# Swapping Side Chains on a Small Helical Binder

The target is a peptide ABC transporter ATP-binding protein from Eubacteriales.

Target sequence: MSAMIKIENVSKVYGKGKKNQVQALKSIDLELEQGHNYAIIGKSGSGKSTLMNMIGLLDLPTEGKIFFKGSDISHYNAGQQAKYRNMEVVFVYQDFRLIDELTAKENILLPRLIAKKKIDMEYYHSLISMLGLEEREKHLPTELSGGQKQRVAIARALINDPDLILADEPTGNVDQETAGEIMDIFVQMHQLKKTVVIVTHDMDVAMKCENVIKLSDGMICES

Starting binder sequence: MKKALKELFEFLGLSKESIKLLKKYLKIYGGEDESDLLGVLALFPENNSEKIKENKEEFKKLLKEAKEEYGENESFDEIEEKIK

Every structure and every binding outcome described here is computed by a structure prediction model; none has been measured in an assay.

## Along helix 2

The first candidate carries Y25F, and my guess is that this swap leaves binding about unchanged. Tyr25 sits on the binder's helix 2, where its side chain hydrogen-bonds to Arg156 and to the backbone of Arg97 on the target, and its ring rests on Ile99, Leu110 and Ile114. Phe25 gives up both hydrogen bonds but still covers Ile99 and Leu110, and now lies against Arg97 and Arg156 too. The retained ring contact probably offsets the lost polar ones. With no predicted gain, the starting design remains the baseline.

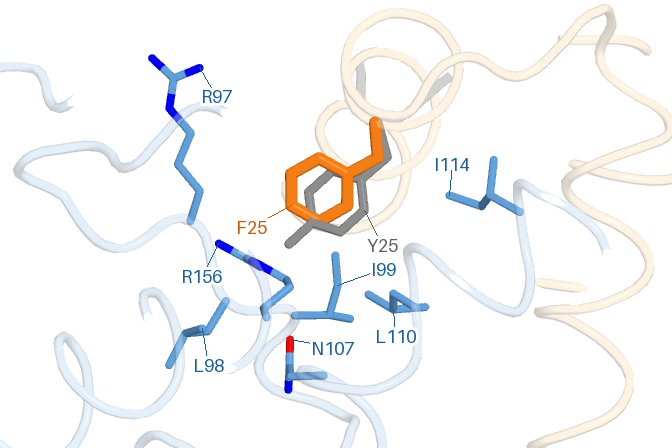
Y25F, with the old side chain in gray, the new one in orange and target residues including Arg97, Ile99, Leu110 and Arg156 in blue. Dashes in these pictures mark polar contacts in a single prediction; the text goes by what most predictions agree on, which may be fewer bonds.

Where L14Q, K27Y, I28V and L43M are made together, this binder's predicted affinity slips. On helix 2, Tyr27 keeps Lys27's hydrogen bonds and adds contact with the target's Arg85. Next to it, Ile28 had lain firmly against Phe91 and Tyr93, while the smaller Val28 only grazes them. On helix 3, Met43 loses Leu43's contact with Leu102. Gln14, in the loop before helix 2, makes only marginal contacts. The thinner greasy contact at 28 may contribute, but four swaps came at once and none can be singled out. The baseline stays put.

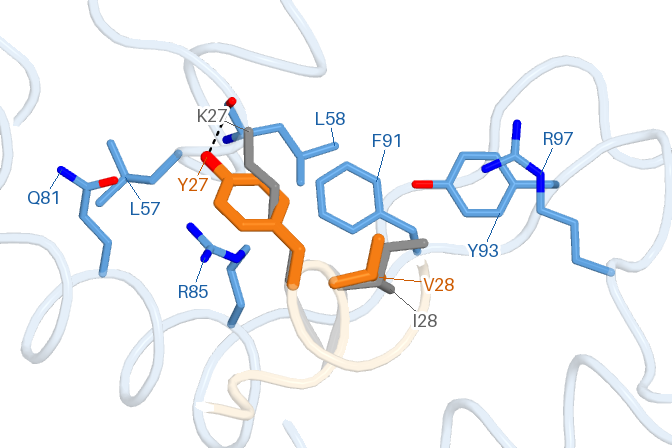
K27Y and I28V, drawn with target residues including Leu58, Arg85, Phe91 and Tyr93.

Once L22W is in the sequence, affinity is predicted to be lower. Leu22 is a helix 2 residue resting on the target's Ile99. Trp22 reaches both Ile99 and Leu102, yet its neighbors pay: Leu21 lets go of Arg97 and Ile99, and Ser18 loses its contact with Ile99. The likely reason is size, with the large indole crowding out side chains that shared this patch. Leu22 is kept.

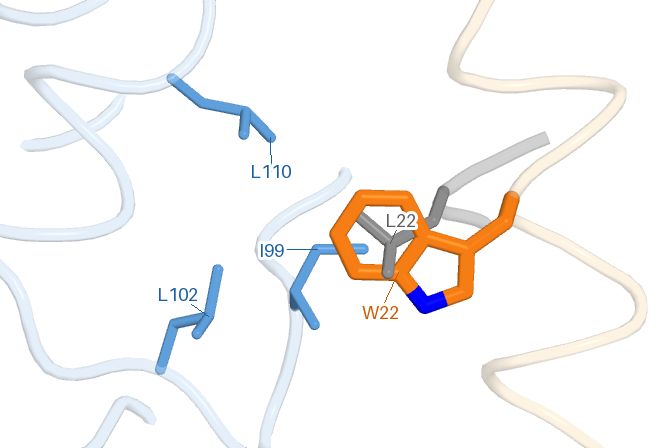
L22W, drawn with target residues Ile99, Leu102 and Leu110.

L22Y and D36E, applied together to this binder, are expected to yield a looser binder of the target. Tyr22 touches Ile99, Leu110 and Ile114, more of the target than Leu22 did, but Tyr25 loses Ile114 and Ser18 again loses Ile99. On helix 3, Glu36 keeps the salt bridge that Asp36 makes with the target's Lys116. A bulky ring at 22 may again be displacing its neighbors, though the pairing leaves the cause open. Neither swap is carried forward.

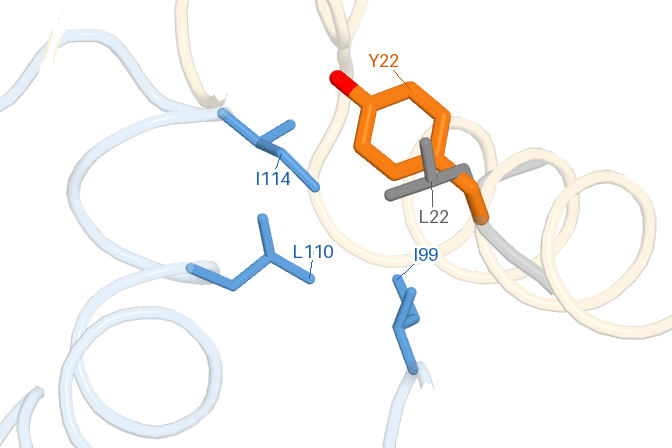
L22Y, drawn with target residues Ile99, Leu110 and Ile114.

The next variant joins Y29L with L43I, and its predicted affinity for the target is similar to the baseline's. Near the end of helix 2, Tyr29 contacts Val90, Pro111 and Arg156, with a side-chain hydrogen bond to Arg156 and a backbone one to Asn86. Leu29 drops all of these except Pro111 and picks up Ile114. Ile43 touches the same three residues as Leu43 did: Leu102, Glu106 and Leu113. Perhaps the greasy contact with Pro111 and Ile114 makes up for the lost polar ones. The baseline does not change.

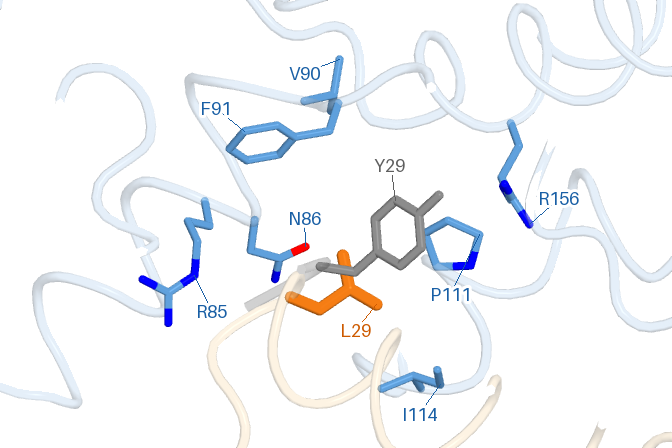
Y29L, drawn with target residues including Asn86, Val90, Pro111, Ile114 and Arg156.

Position 25 comes up again with Y25L, and my guess is that this swap strengthens binding. Leu25 keeps only the contact with Ile99, giving up Tyr25's two hydrogen bonds and its hold on Leu110 and Ile114. Nearby, Tyr29 moves onto Ile114 and Leu14 onto Glu101. Since Y25F was about neutral, neither the hydroxyl nor the ring seems to be needed here, and a compact aliphatic side chain may simply suit Ile99 better. The contact list alone would not have forecast a gain. Y25L joins the baseline.

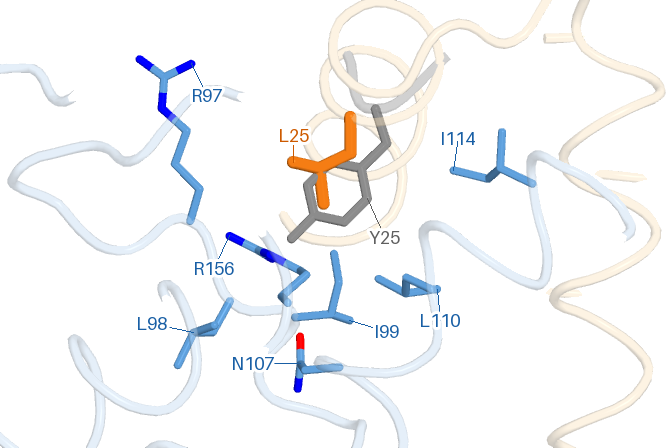
Y25L, drawn with target residues including Arg97, Ile99, Leu110, Ile114 and Arg156.

## From helix 2 across the loop to helix 3

Where F11L, Y29F, E32Q and L43Y are made together, this binder's affinity is predicted to climb. Phe29 loses the hydrogen bond to Arg156 but keeps Pro111, Ile114, Arg156 and the backbone bond to Asn86. In the loop after helix 2, Glu32 merely brushed Ala82, whereas Gln32 hydrogen-bonds to the backbone of Gly79. Tyr43 trades Leu43's contacts with Leu102 and Glu106 for Leu109 and Ile119, keeping Leu113. Residue 11, on helix 1, touches nothing on the target before or after. The broader aromatic contact at 43 is a plausible help, but the credit belongs to the set. All four swaps enter the baseline.

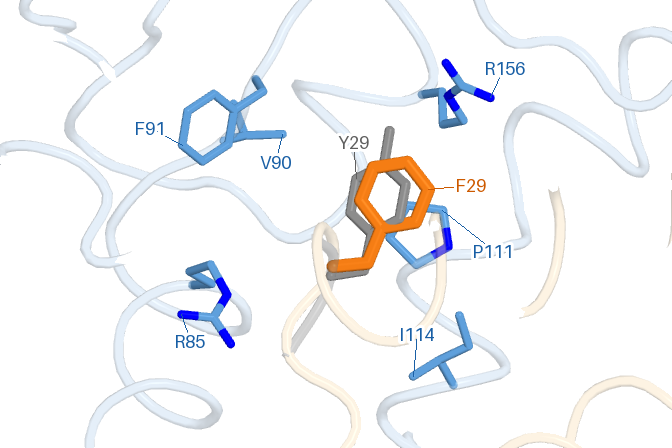
Y29F, drawn with target residues including Val90, Pro111, Ile114 and Arg156.

Once S15G, K27R, D36S and F44R are in the sequence, affinity is predicted to be far lower. In the baseline, Ser15 hydrogen-bonds to Glu101 through both side chain and backbone, Lys27 covers Leu58, and Phe44 on helix 3 covers Leu102, while Asp36 sits loosely near Lys116. The model cannot place this variant reliably on the target, so there are no new contacts to compare. Putting a charged arginine where Phe44 met a leucine is one likely problem among four swaps. The baseline is untouched.

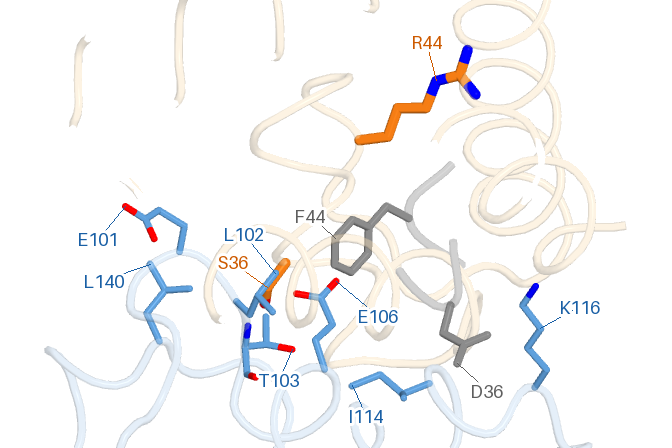
F44R and D36S, laid onto the earlier design's pose, with target residues including Leu102, Glu106, Ile114 and Lys116.

K27V, applied to this binder, is expected to yield a binder equivalent to the baseline. Lys27 lies along the target's Leu58, and its backbone hydrogen-bonds to Arg85. Val27 keeps the backbone bond but is too short to hold on to Leu58. The positive charge therefore seems dispensable here, as does the contact with Leu58. With nothing gained, Lys27 stays.

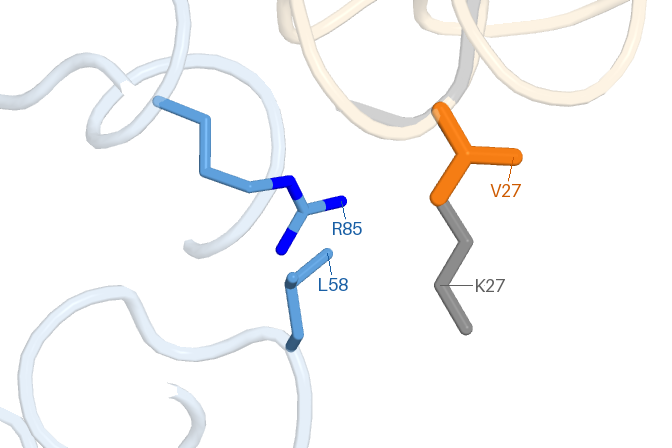
K27V, drawn with target residues Leu58 and Arg85.

Variant E34D comes next, with predicted affinity for the target similar to the baseline's. Residue 34 opens helix 3 and touches nothing on the target, as either glutamate or aspartate. The swap keeps the negative charge and shortens the side chain by one carbon, so a small effect is what one would expect. Gln32 does lose its contact with Gly79, with no clear predicted cost. Glu34 is retained.

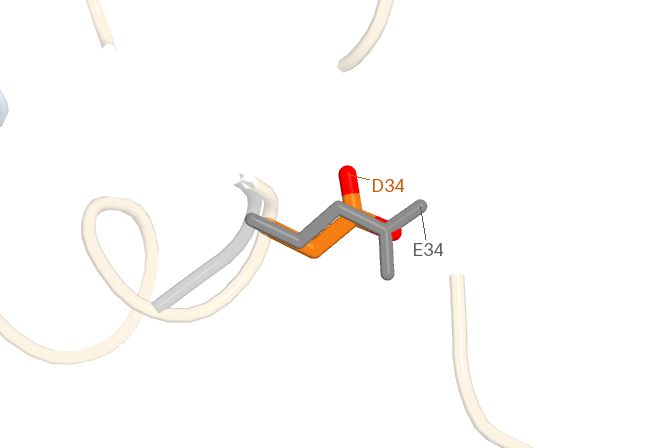
E34D, where no target residue is close enough to be drawn.

The next candidate combines E17K, F29M, Y43L and F44H, and my guess is that the set weakens binding. Met29 keeps all of Phe29's contacts and adds Leu110. Leu43 returns to Glu106 and Leu113 but gives up Leu109 and Ile119, and His44 still touches Leu102. Lys17, on helix 2, faces no target residue, just like Glu17. The loss of Tyr43's wider contact may matter, though the swaps cannot be separated. None is adopted.

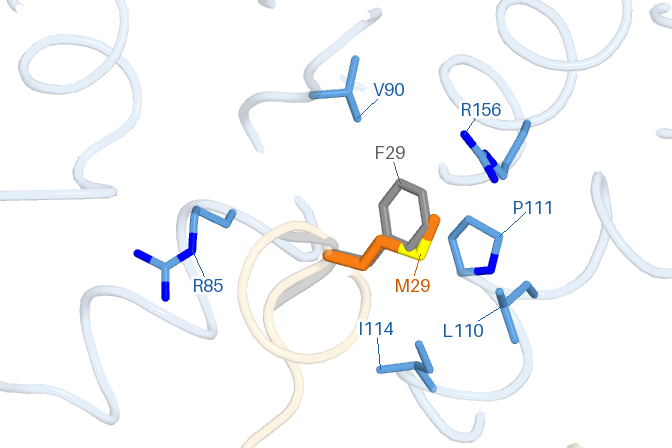
F29M, drawn with target residues including Leu110, Pro111, Ile114 and Arg156.

Where K16E and S49P are made, this binder's affinity is predicted to climb. Residue 16 is at the start of helix 2 and residue 49 at the start of helix 4, and neither touches the target before or after. The one new contact is a hydrogen bond from Asn48, beside the new proline, to the target's Glu106, while Leu14 lets go of Glu101. These contacts do not really explain the gain, nor show which swap is responsible. Both become part of the baseline.

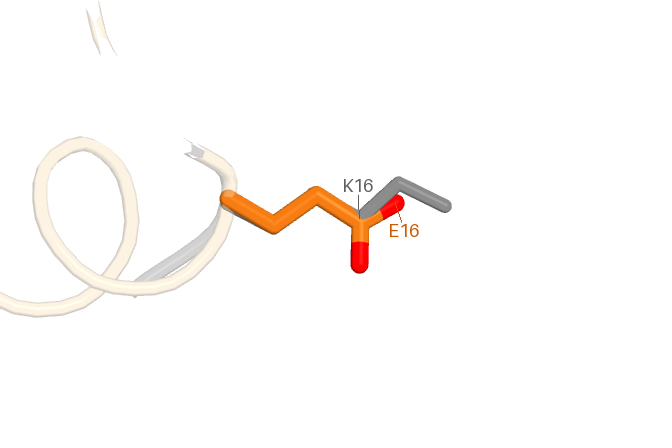
K16E, where no target residue is close enough to be drawn.

## Helix 2 and helix 3 together

Once L21W, I28Y, Q32S and G39E are in the sequence, affinity is predicted to be far lower. Leu21 spans Arg97 and Ile99, but Trp21 keeps only Arg97. Tyr28 abandons Phe91 and Tyr93 for Leu58 and a hydrogen bond to Arg97. Ser32 loses Gly79, and Glu39, on helix 3, now lies against Lys116. Tyrosine is probably too large for the place isoleucine filled, but that is one suspect among four. The baseline holds.

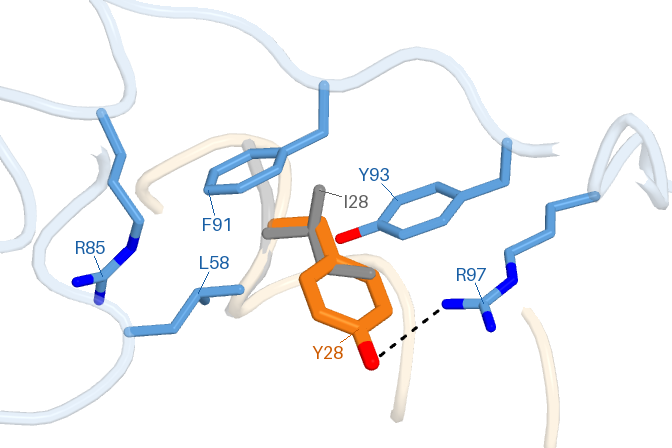
I28Y, drawn with target residues including Leu58, Phe91, Tyr93 and Arg97.

L21Q and G39P, applied together to this binder, are predicted to yield a looser binder of the target. Gln21 touches the same Arg97 and Ile99 as Leu21, and Pro39 gains firmer contact with Leu113 and Lys116, so the contacts do not account for the drop. One possible cause is that a polar side chain is a poorer partner for Ile99. Leu21 and Gly39 remain.

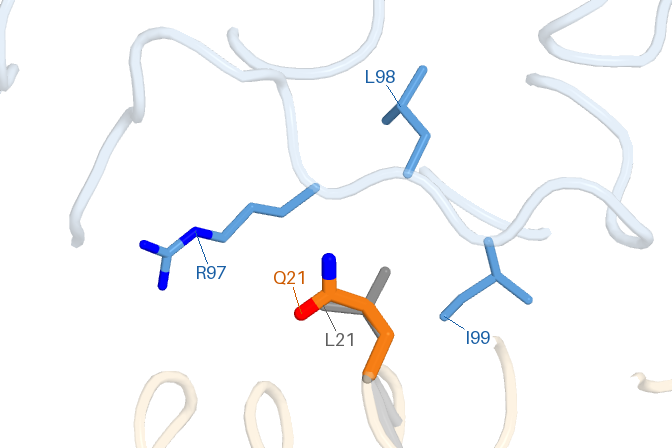
L21Q, drawn with target residues Arg97, Leu98 and Ile99.

The following variant pairs G39P with F44H, and its predicted affinity for the target is lower than the baseline's. Pro39 settles on Leu113. Phe44 covers Leu102 and Glu106, and His44 keeps Leu102 while hydrogen-bonding to Glu106. That looks like a fair exchange on paper, but proline can disturb a helix, which may be part of the cost. Neither swap is kept.

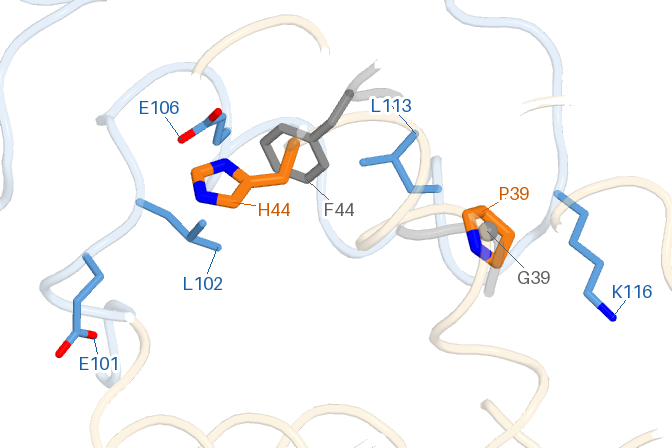
F44H and G39P, drawn with target residues including Leu102, Glu106, Leu113 and Lys116.

Next come L37W and N48R, and my guess is that together they weaken binding. Trp37, on helix 3, presses on Ile114, which Leu37 barely reached. Arg48, in the loop before helix 4, forms a salt bridge with Glu106 and hydrogen-bonds to the backbone of Glu101, where Asn48 had one hydrogen bond to Glu106. The contacts grow while the prediction falls, and they offer no explanation. The baseline keeps Leu37 and Asn48.

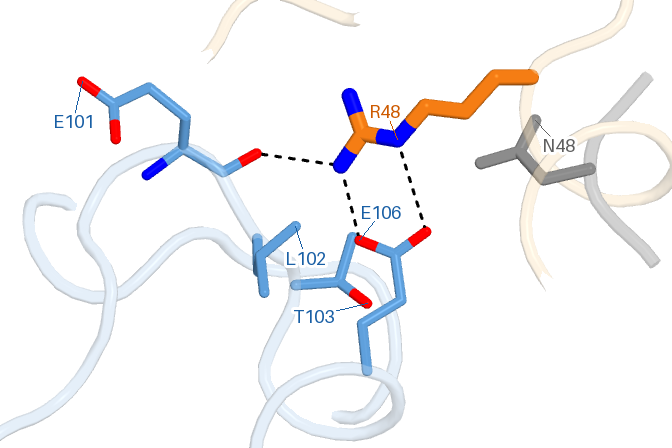
N48R, drawn with target residues Glu101, Leu102, Thr103 and Glu106.

Where L22F, L26Y, F29Q and N48T are made together, this binder's predicted affinity slips a long way. Phe22 touches Ile99 and Leu110, and Tyr26 stays on Ile114 as Leu26 did. Gln29 keeps Pro111 and Ile114 but loses Arg156, and Thr48 no longer reaches Glu106. Polar glutamine in a largely greasy spot is a likely contributor, though not an isolated one. All four swaps are dropped.

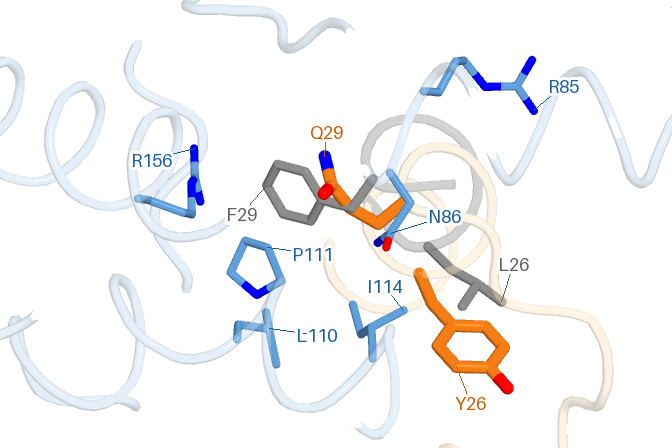
F29Q and L26Y, drawn with target residues including Asn86, Pro111, Ile114 and Arg156.

Once F44H is in the sequence by itself, affinity is predicted to be far lower. His44 hydrogen-bonds to Glu106 but loses Leu102, and Asn48 loses its own bond to Glu106. The smaller, more polar ring probably makes a poor replacement for phenylalanine against that leucine. Phe44 stays.

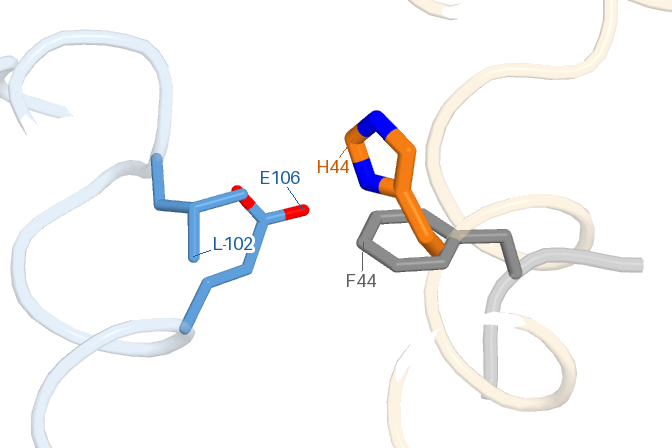
F44H, drawn with target residues Leu102 and Glu106.

The best design is therefore the baseline that took in Y25L, then F11L, Y29F, E32Q and L43Y, then K16E and S49P. It is predicted to bind far better than the starting design.

Final binder sequence: MKKALKELFELLGLSEESIKLLKKLLKIFGGQDESDLLGVLAYFPENNPEKIKENKEEFKKLLKEAKEEYGENESFDEIEEKIK

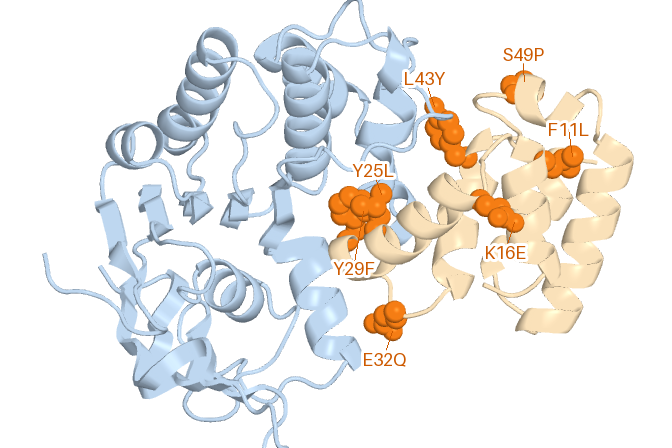
The whole final complex, with the target in pale blue, the binder in pale orange and the side chains that differ from the start as orange spheres.

## What this target wants from a binder

The predictions favor a greasy helix 2 set against Ile99, Leu110, Pro111 and Ile114. Position 25 has the clearest lesson: leucine beats tyrosine, and phenylalanine only matches it. Position 22 favors leucine; tryptophan alone does worse, and tyrosine and phenylalanine appear only in sets that fall. Position 29 seems to want a hydrophobic side chain and can do without tyrosine's hydroxyl. Isoleucine at 28 and leucine at 21 look worth keeping, though their replacements were never tested alone. Position 27 is tolerant, since valine does as well as lysine.

On helix 3, phenylalanine at 44 is the firmest requirement, because histidine alone costs a great deal. Tyrosine at 43 belongs to a set that gained, and a set that reverted it to leucine lost ground. Asp36 can pair with Lys116, and Ser15 and Asn48 offer hydrogen bonds to Glu101 and Glu106, but none of these was isolated.

What to avoid, then, is a bulky aromatic at 22 and a polar replacement at 44, with caution over proline at 39, which appears only in pairs that weaken. Extra contacts are also a poor guide by themselves: several candidates gain them and are still predicted to bind less well.